Fitting a nanobody to an oily patch among acids

The site in question on this DNA-binding response regulator of the OmpR family mixes two kinds of chemistry. Its helices present phenylalanine, isoleucine and leucine side chains, with negatively charged glutamates and an aspartate close by. Covering nonpolar surface is generally favorable, but stripping water from a charge is costly, and a binder has to manage both at once.

The target sequence is: MKKCIYVVEDNPSIREIIEFLLIEELYEVKTCPTISDFWLEMNKHLPDMVILDIMLPDGSGLDICNRLKQNIKTHRIPVMMMSANNHLNAVKAKCDAEDFINKPFDLNDFASRIERYLAA

The starting nanobody is: EVQLLESGGGEVQPGGSLRLSCAASGFGVSDANMSWYRQAPGKQREWVSIIIANGFTDYAESVKGRFTISRDNAKNTLYLQMSSLRAEDTAVYYCARFTIADIRGSRRLIHYWGQGTLVTVKP

Backbone model:
């Protein structure tokens, strides 16, 4: 049974690194460069986990996180937020995501965190 | 046609160093996502290191701090500098280029593999 992860990240190189890692770890993955693309995919199928960049070209990943946590159909989907700076404590105060990781990140650490949230 | 040719393998004492080379043709290493894998006898092929087009690198935990991936764009060659070698590093080492494609609705890695080069660390 293959877990499905949605990733919202506008940087194509970072999307490709994350895709590489998640495919190597035997996940099904969908990447979305924008919030709009994310909601199109969410209308088709709900994932087992969402990974969100905070800064996106069409808005904030914090808004995605808050909308997911406020909806009964999606509030249990684990959310990990990605930040390009050291402001993680300020971000933690703004949404109920399960985890927060700085960019750049270590691929071993990234994979380890995901495994913890998707373990049955 | 994408081709990858590894070299630089051999026998080495524990604690020793080797540099593996991967000469590439059919594409430019500076614009590619590339990796090293290894396979010990009777074991599954395992990921060792990655370098992507923007220069990001990372390593499997077992080799972090001992191995360094790099490339020389002028020679179109990928390298793996190995130091502090241990018996458990004994394996055939493979250079790879990878791309990601949508195949029947699934995102899949497509690897282009070299033939491999053997590294033996004596006990």
């Amino acid at each position: 049974m293959k877990k499905c992860i949605y990733v919202v990240e506008d940087n194509p190189s970072i999307r490709e690194i994350i895709e590489f890692l998640l495919i190597e770890e035997l996940y099904e993955v969908k990447t979305c460069p924008t919030i709009s693309d994310f909601w199109l995919e969410m209308n088709k199928h709900l994932p087992d986990m969402v990974i969100l960049d905070i800064m996106l070209p069409d808005g904030s990943g914090l808004d995605i996180c808050n909308r997911l946590k406020q909806n009964i159909k999606t509030h249990r989907i684990p959310v990990m937020m990605m930040s390009a700076n050291n402001h993680l404590n300020a971000v933690k105060a703004k949404c109920d995501a399960e985890d927060f990781i700085n960019k750049p990140f270590d691929l071993n650490d990234f994979a380890s965190r995901i495994e913890r949230y998707l373990a049955a | 046609e994408v081709q990858l040719l590894e070299s630089g393998g051999g026998e080495v004492q524990p604690g020793g160093s080797l540099r593996l080379s991967c000469a590439a043709s059919g594409f430019g290493v500076s614009d590619a996502n590339m990796s090293w894998y290894r396979q010990a006898p009777g074991k599954q092929r395992e990921w060792v290191s990655i370098i992507i087009a923007n220069g990001f690198t990372d390593y499997a935990e077992s080799v972090k701090g001992r191995f360094t991936i790099s490339r020389d764009n002028a020679k179109n060659t990928l390298y793996l500098q190995m130091s502090s070698l241990r018996a458990e590093d004994t394996a055939v080492y493979y250079c790879a280029r990878f791309t990601i494609a949508d195949i029947r609705g699934s995102r899949r890695l497509i690897h282009y593999w070299g033939q491999g080069t053997l590294v033996t660390v004596k006990p």

All structures and binding changes here are computational predictions, and none has been checked by experiment. Residues are numbered sequentially along each chain, without an antibody numbering scheme. Each variant is built on and compared with the baseline, the best design so far.

The first variant pairs Phe98Leu with Leu109Tyr, both in CDR3, the nanobody's third binding loop. Both original residues rest against target Phe20, and Leu109 also meets target Ile23 and Glu24. Predicted binding is much weaker. No reliable bound arrangement emerges, so there are no new contacts to read, and neither substitution can be blamed alone.

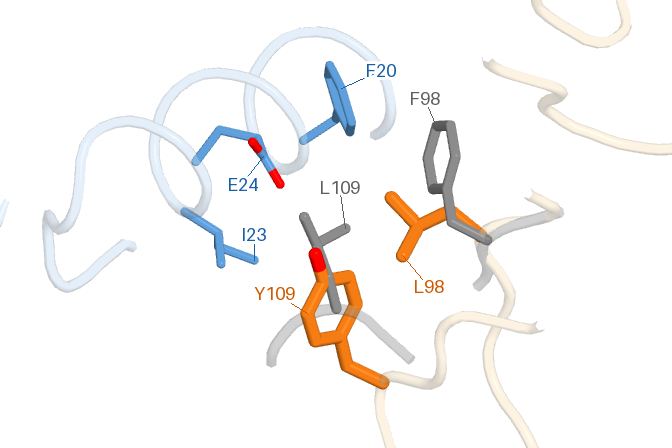
Phe98Leu and Leu109Tyr are overlaid on the baseline pose near target Phe20, Ile23 and Glu24, with old side chains in gray, new ones in orange and target residues in blue. The close-ups each come from a single predicted structure, whose polar contacts are dashed; the text goes by what most predictions agree on, which may be fewer bonds.

Asp58Ala changes a CDR2 residue that leans on target Leu107, hydrogen bonds to its backbone and sits near target Asp106. Predicted binding is stronger, and this becomes the baseline. Alanine keeps the Leu107 contact, while elsewhere binder Asn54 gains a hydrogen bond to target Ser13. Relieving the repulsion between two aspartates probably outweighs the lost backbone bond.

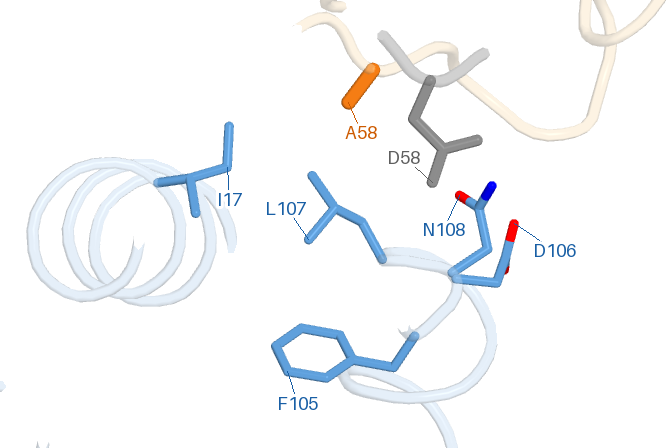
Asp58Ala is shown with target Asp106, Leu107 and their neighbors.

Gly105Lys puts a long, positive side chain on a CDR3 residue that only grazes target Lys30. The result is weaker predicted binding. The lysine merely brushes target Glu28, and binder Glu61 loses a backbone hydrogen bond to target Asn108. The added charge seems to find no firm partner.

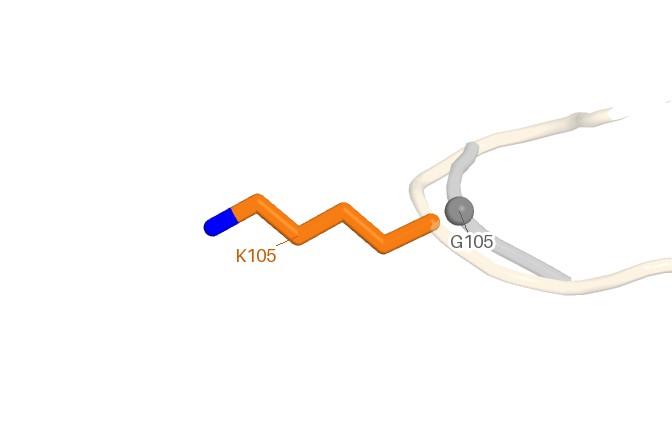
Gly105Lys is shown with no target residue near enough to draw.

Phe56Val shrinks a CDR2 side chain lying against target Ile17. Predicted binding is about the same, so the baseline keeps phenylalanine. Valine still reaches Ile17, suggesting that this contact does not require a ring.

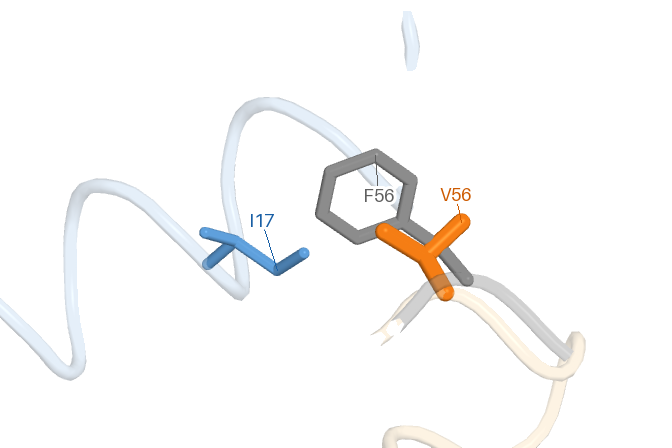
Phe56Val is shown beside target Ile17.

His111Tyr replaces a CDR3 residue in marginal contact with target Glu24. Predicted binding weakens. The tyrosine does form a hydrogen bond to Glu24, so the contacts do not explain the decline, and an extra bond is evidently no guarantee of a gain.

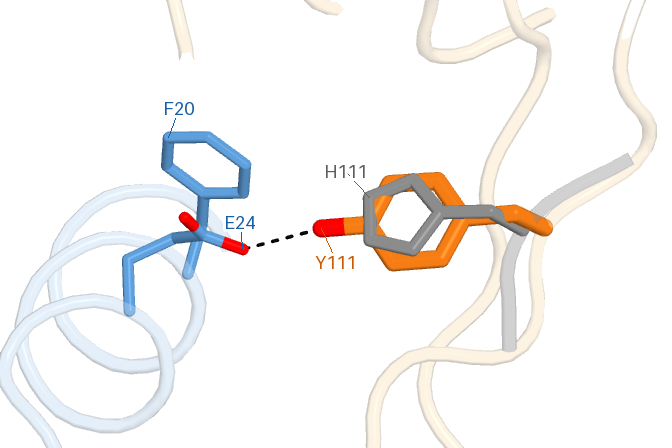
His111Tyr is shown with target Phe20 and Glu24.

The next variant combines Phe56Tyr and Phe98Leu, altering the rings that meet target Ile17 and Phe20, respectively. Binding is predicted to be much weaker, and the complex cannot be modelled with confidence. Suspicion falls on Phe98Leu, shared with the first variant, although neither pairing isolates it.

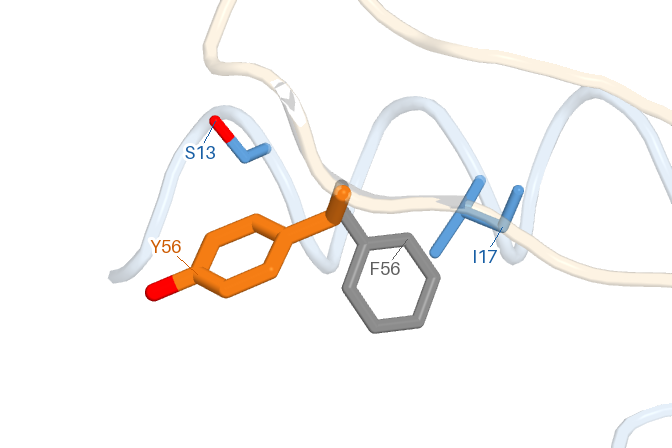
Phe56Tyr is overlaid on the baseline pose near target Ser13 and Ile17.

Leu109Ser puts a small polar group in place of the leucine spanning target Phe20, Ile23 and Glu24. This makes predicted binding much weaker. Serine hydrogen bonds to Glu24 but gives up the leucine's packing, and binder Tyr37 loses its own hold on Glu24. A hydroxyl is apparently a poor trade for nonpolar coverage of this helix.

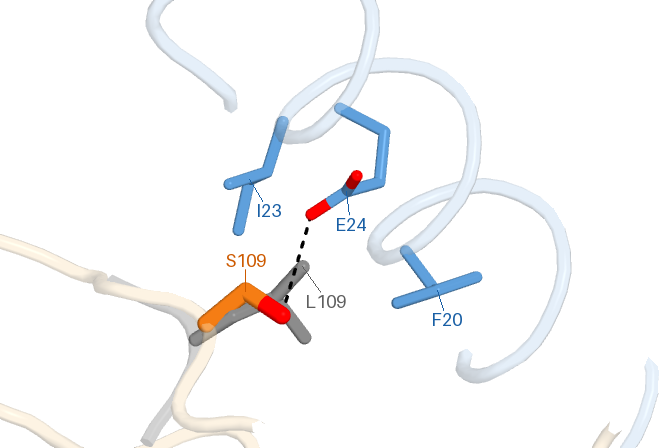
Leu109Ser is shown with target Phe20, Ile23 and Glu24.

Phe98Arg exchanges the ring against target Phe20 for a positive charge. Predicted binding is far weaker, with no dependable model of the complex. Even on an acidic target, a charge is probably ill suited to a position facing an aromatic ring.

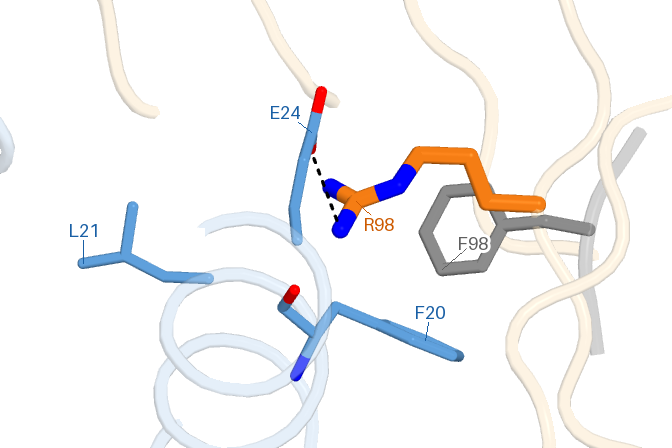
Phe98Arg is shown with target Phe20, Leu21 and Glu24.

Asn54Thr and Gly105Tyr come together. In CDR2, Asn54 hydrogen bonds to target Ser13, while Gly105 skims target Lys30. Predicted binding is essentially unchanged, and neither is kept. Threonine preserves the bond, and tyrosine makes only glancing contact with target Glu28 and Lys30. Bulk alone therefore seems unlikely to explain the earlier lysine result.

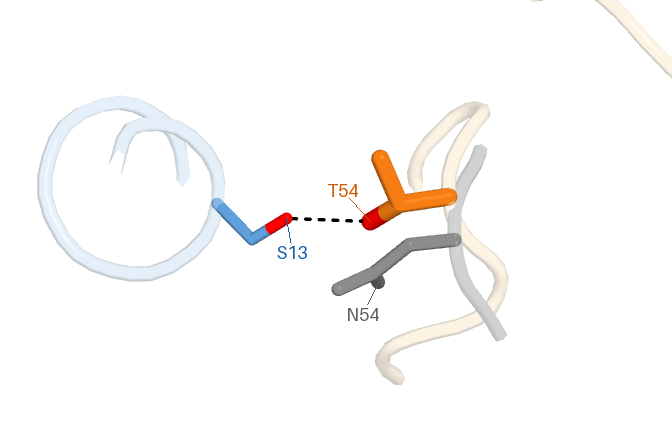
Asn54Thr is shown beside target Ser13.

Ile52Phe and Asn54Ser both alter CDR2, where Ile52 touches target Ile17 and Asn54 bonds to target Ser13. The pair gives stronger predicted binding, and both enter the baseline. Phe52 reaches across target Glu16, Ile17 and Phe20, while Ser54 retains only a faint contact with Ser13. Binder Ile100 also gains contact with Phe20 as binder Trp47 loses it. Broader coverage by the new ring is a plausible reason, though the two substitutions are not separated.

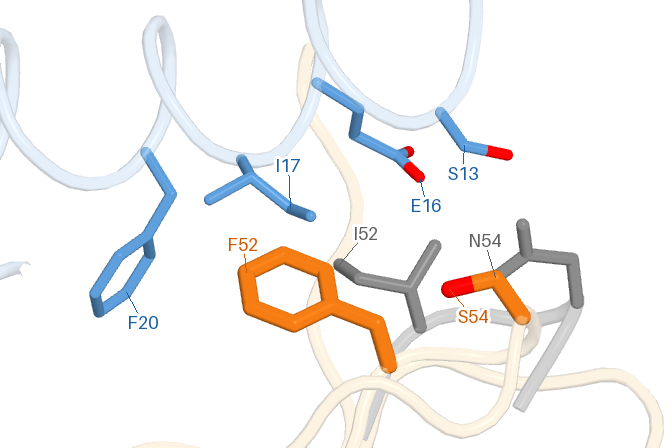
Ile52Phe and Asn54Ser are shown with target Ser13, Glu16, Ile17 and Phe20.

Phe98Met and Arg107Lys change two CDR3 contacts, the ring on target Phe20 and a salt bridge to target Glu19. Predicted binding comes out much weaker. Methionine still meets Phe20, and lysine keeps the bridge while touching target Ile23 and Val29, although binder Phe52 loses contact with target Glu16. Exact shape may matter beyond general chemical type, but either substitution could be responsible.

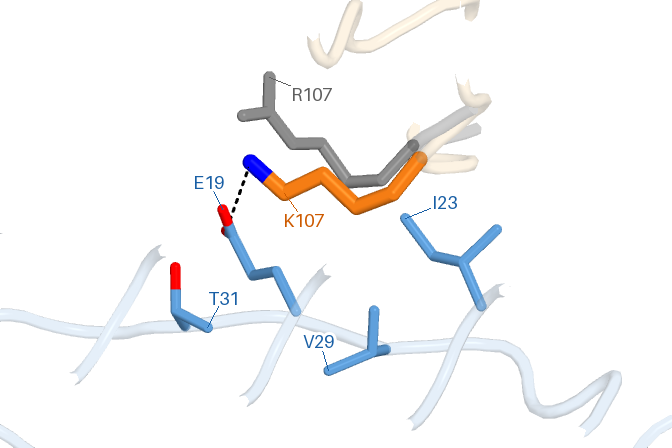
Arg107Lys is shown with target Glu19, Ile23, Val29 and Thr31.

Ile110Leu alters a CDR3 residue with no persistent target contact. Predicted binding holds level, and the baseline stands. Leucine makes no lasting contact either, which fits a mild change away from the interface.

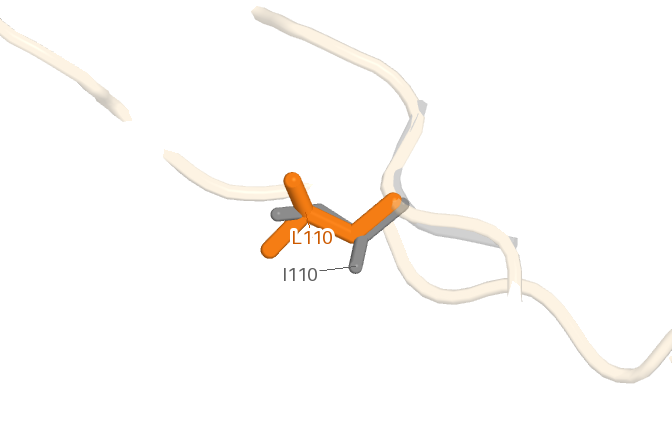
Ile110Leu is shown with no target residue in drawing range.

Ala101Pro and His111Phe also fall in CDR3, where the alanine has no regular partner and the histidine lightly touches target Glu24. Much weaker predicted binding follows. Proline stays clear of the target and Phe111 reaches target Phe20, but hydrogen bonds disappear between binder Asn33 and target Glu16, and between the binder's Tyr59 backbone and target Asn108. One or both substitutions may shift how the nanobody sits.

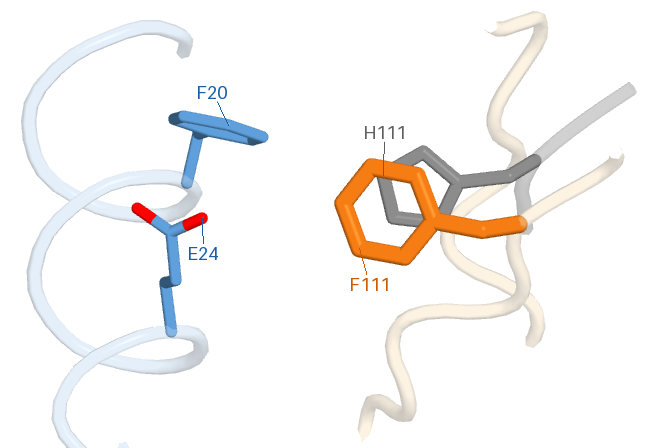
His111Phe is shown with target Phe20 and Glu24.

Ser30Gly removes a CDR1 side chain that does not consistently meet the target. There is little change in predicted binding, and serine stays. Glycine is equally uninvolved, so this position probably contributes little.

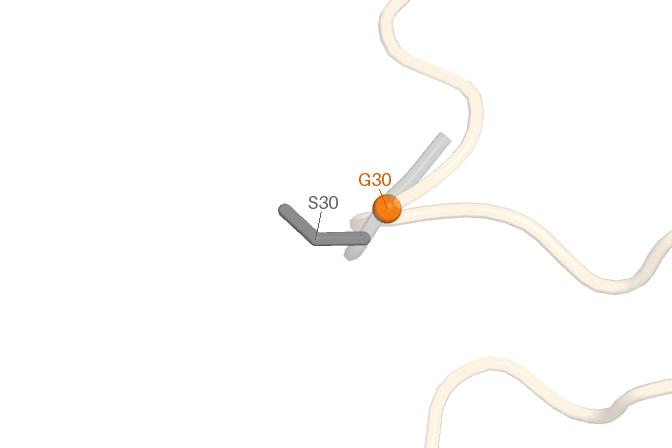
Ser30Gly is shown with no target residue close enough to include.

Arg108Val replaces a CDR3 arginine that just brushes target Ile23. Predicted binding is weaker. Valine brushes the same residue, so the contacts offer no explanation, though losing a positive charge near an acidic surface could contribute.

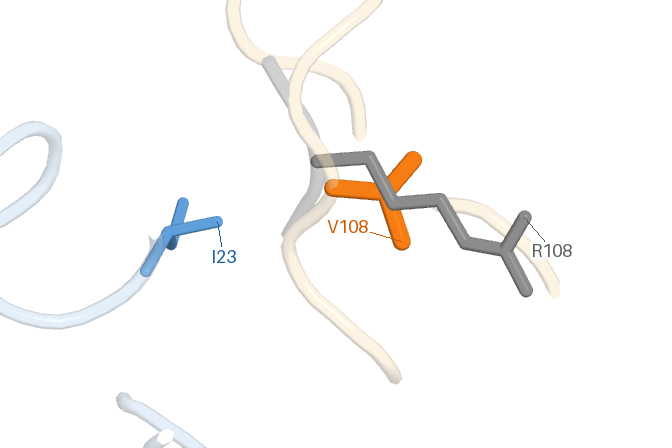
Arg108Val is shown near target Ile23.

Arg107Asn shortens and neutralizes the side chain that lies along target Glu19 and forms a salt bridge with it. Predicted binding becomes far weaker. Asparagine hydrogen bonds to Glu19 and the backbone of target Val29, but the bridge is gone, as are binder Asn33's bond to target Glu16 and binder Phe52's contact with target Phe20. Neutral hydrogen bonds apparently cannot replace arginine's charge and reach.

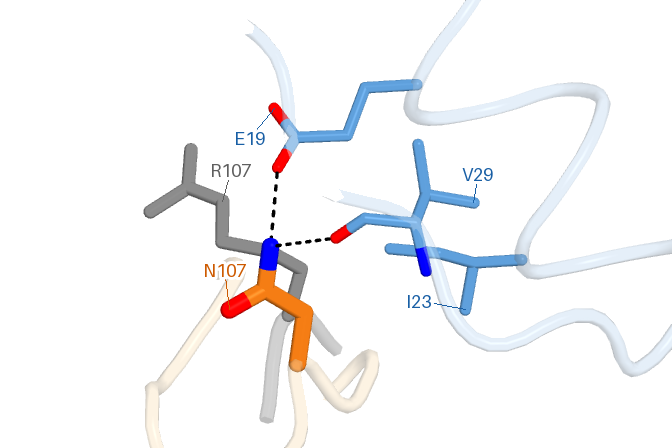
Arg107Asn is shown with target Glu19, Ile23 and Val29.

Asn33Lys in CDR1 and Tyr59Arg in CDR2 each add a positive charge. Asn33 hydrogen bonds to target Glu16, and the Tyr59 backbone to target Asn108. Together they make predicted binding much weaker. Both bonds vanish, leaving the lysine just grazing Glu16 and the arginine grazing target Leu107. Complementary charge seems to be of little use without the geometry to pair it.

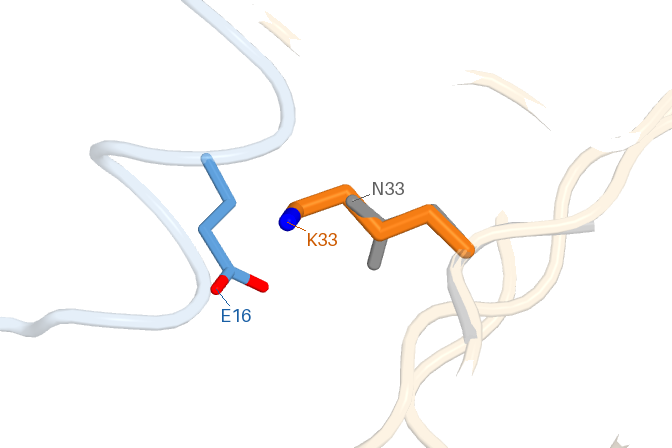
Asn33Lys is shown near target Glu16, with the baseline binder overlaid on the variant's pose.

Phe52Asn swaps the ring covering target Glu16, Ile17 and Phe20 for a small amide. Binding is predicted to be weaker. Asparagine keeps the Ile17 contact and hydrogen bonds to target Ser13, but neither it nor binder Ile100 now rests on Phe20. This supports the inference that broad nonpolar coverage is useful here.

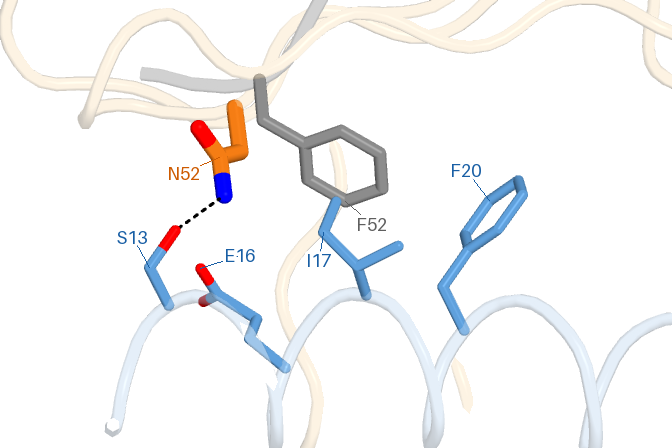
Phe52Asn is shown with target Ser13, Glu16, Ile17 and Phe20.

The best design overall carries Ile52Phe, Asn54Ser and Asp58Ala. Its predicted binding is much stronger than that of the starting nanobody, and its interface is modelled with confidence.

Its sequence is: EVQLLESGGGEVQPGGSLRLSCAASGFGVSDANMSWYRQAPGKQREWVSIIFASGFTAYAESVKGRFTISRDNAKNTLYLQMSSLRAEDTAVYYCARFTIADIRGSRRLIHYWGQGTLVTVKP

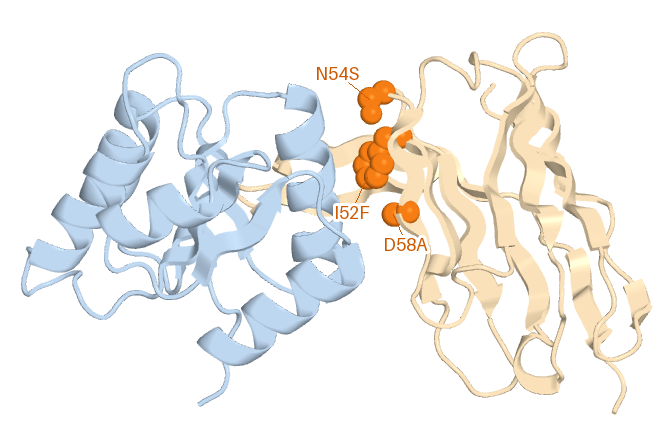
The final complex has the target in pale blue and the binder in pale orange, with side chains that differ from the start as orange spheres.

For this target, the predictions favor a nonpolar cluster around target Phe20, built from binder Ile50, Phe52, Phe98, Ile100 and Leu109. Of the residues tried, phenylalanine does best at 52 and 98, and leucine at 109. Binder position 56 can cover target Ile17 with either phenylalanine or valine, while position 58 does better small and neutral beside target Asp106 and Leu107.

Around that cluster, the favored design gives the acids well-placed partners: binder Arg107 for target Glu19, binder Asn33 for target Glu16, and the binder's framework residues Tyr37 and Lys64 for target Glu24 and Asp106, respectively. The predictions argue against an acid at binder position 58, against trading the cluster's nonpolar contacts for hydrogen bonds, and against adding positive charge simply because the target is acidic. They also counsel care at binder positions 105, 108 and 111, where a substitution can weaken predicted binding even though the original residue scarcely meets the target.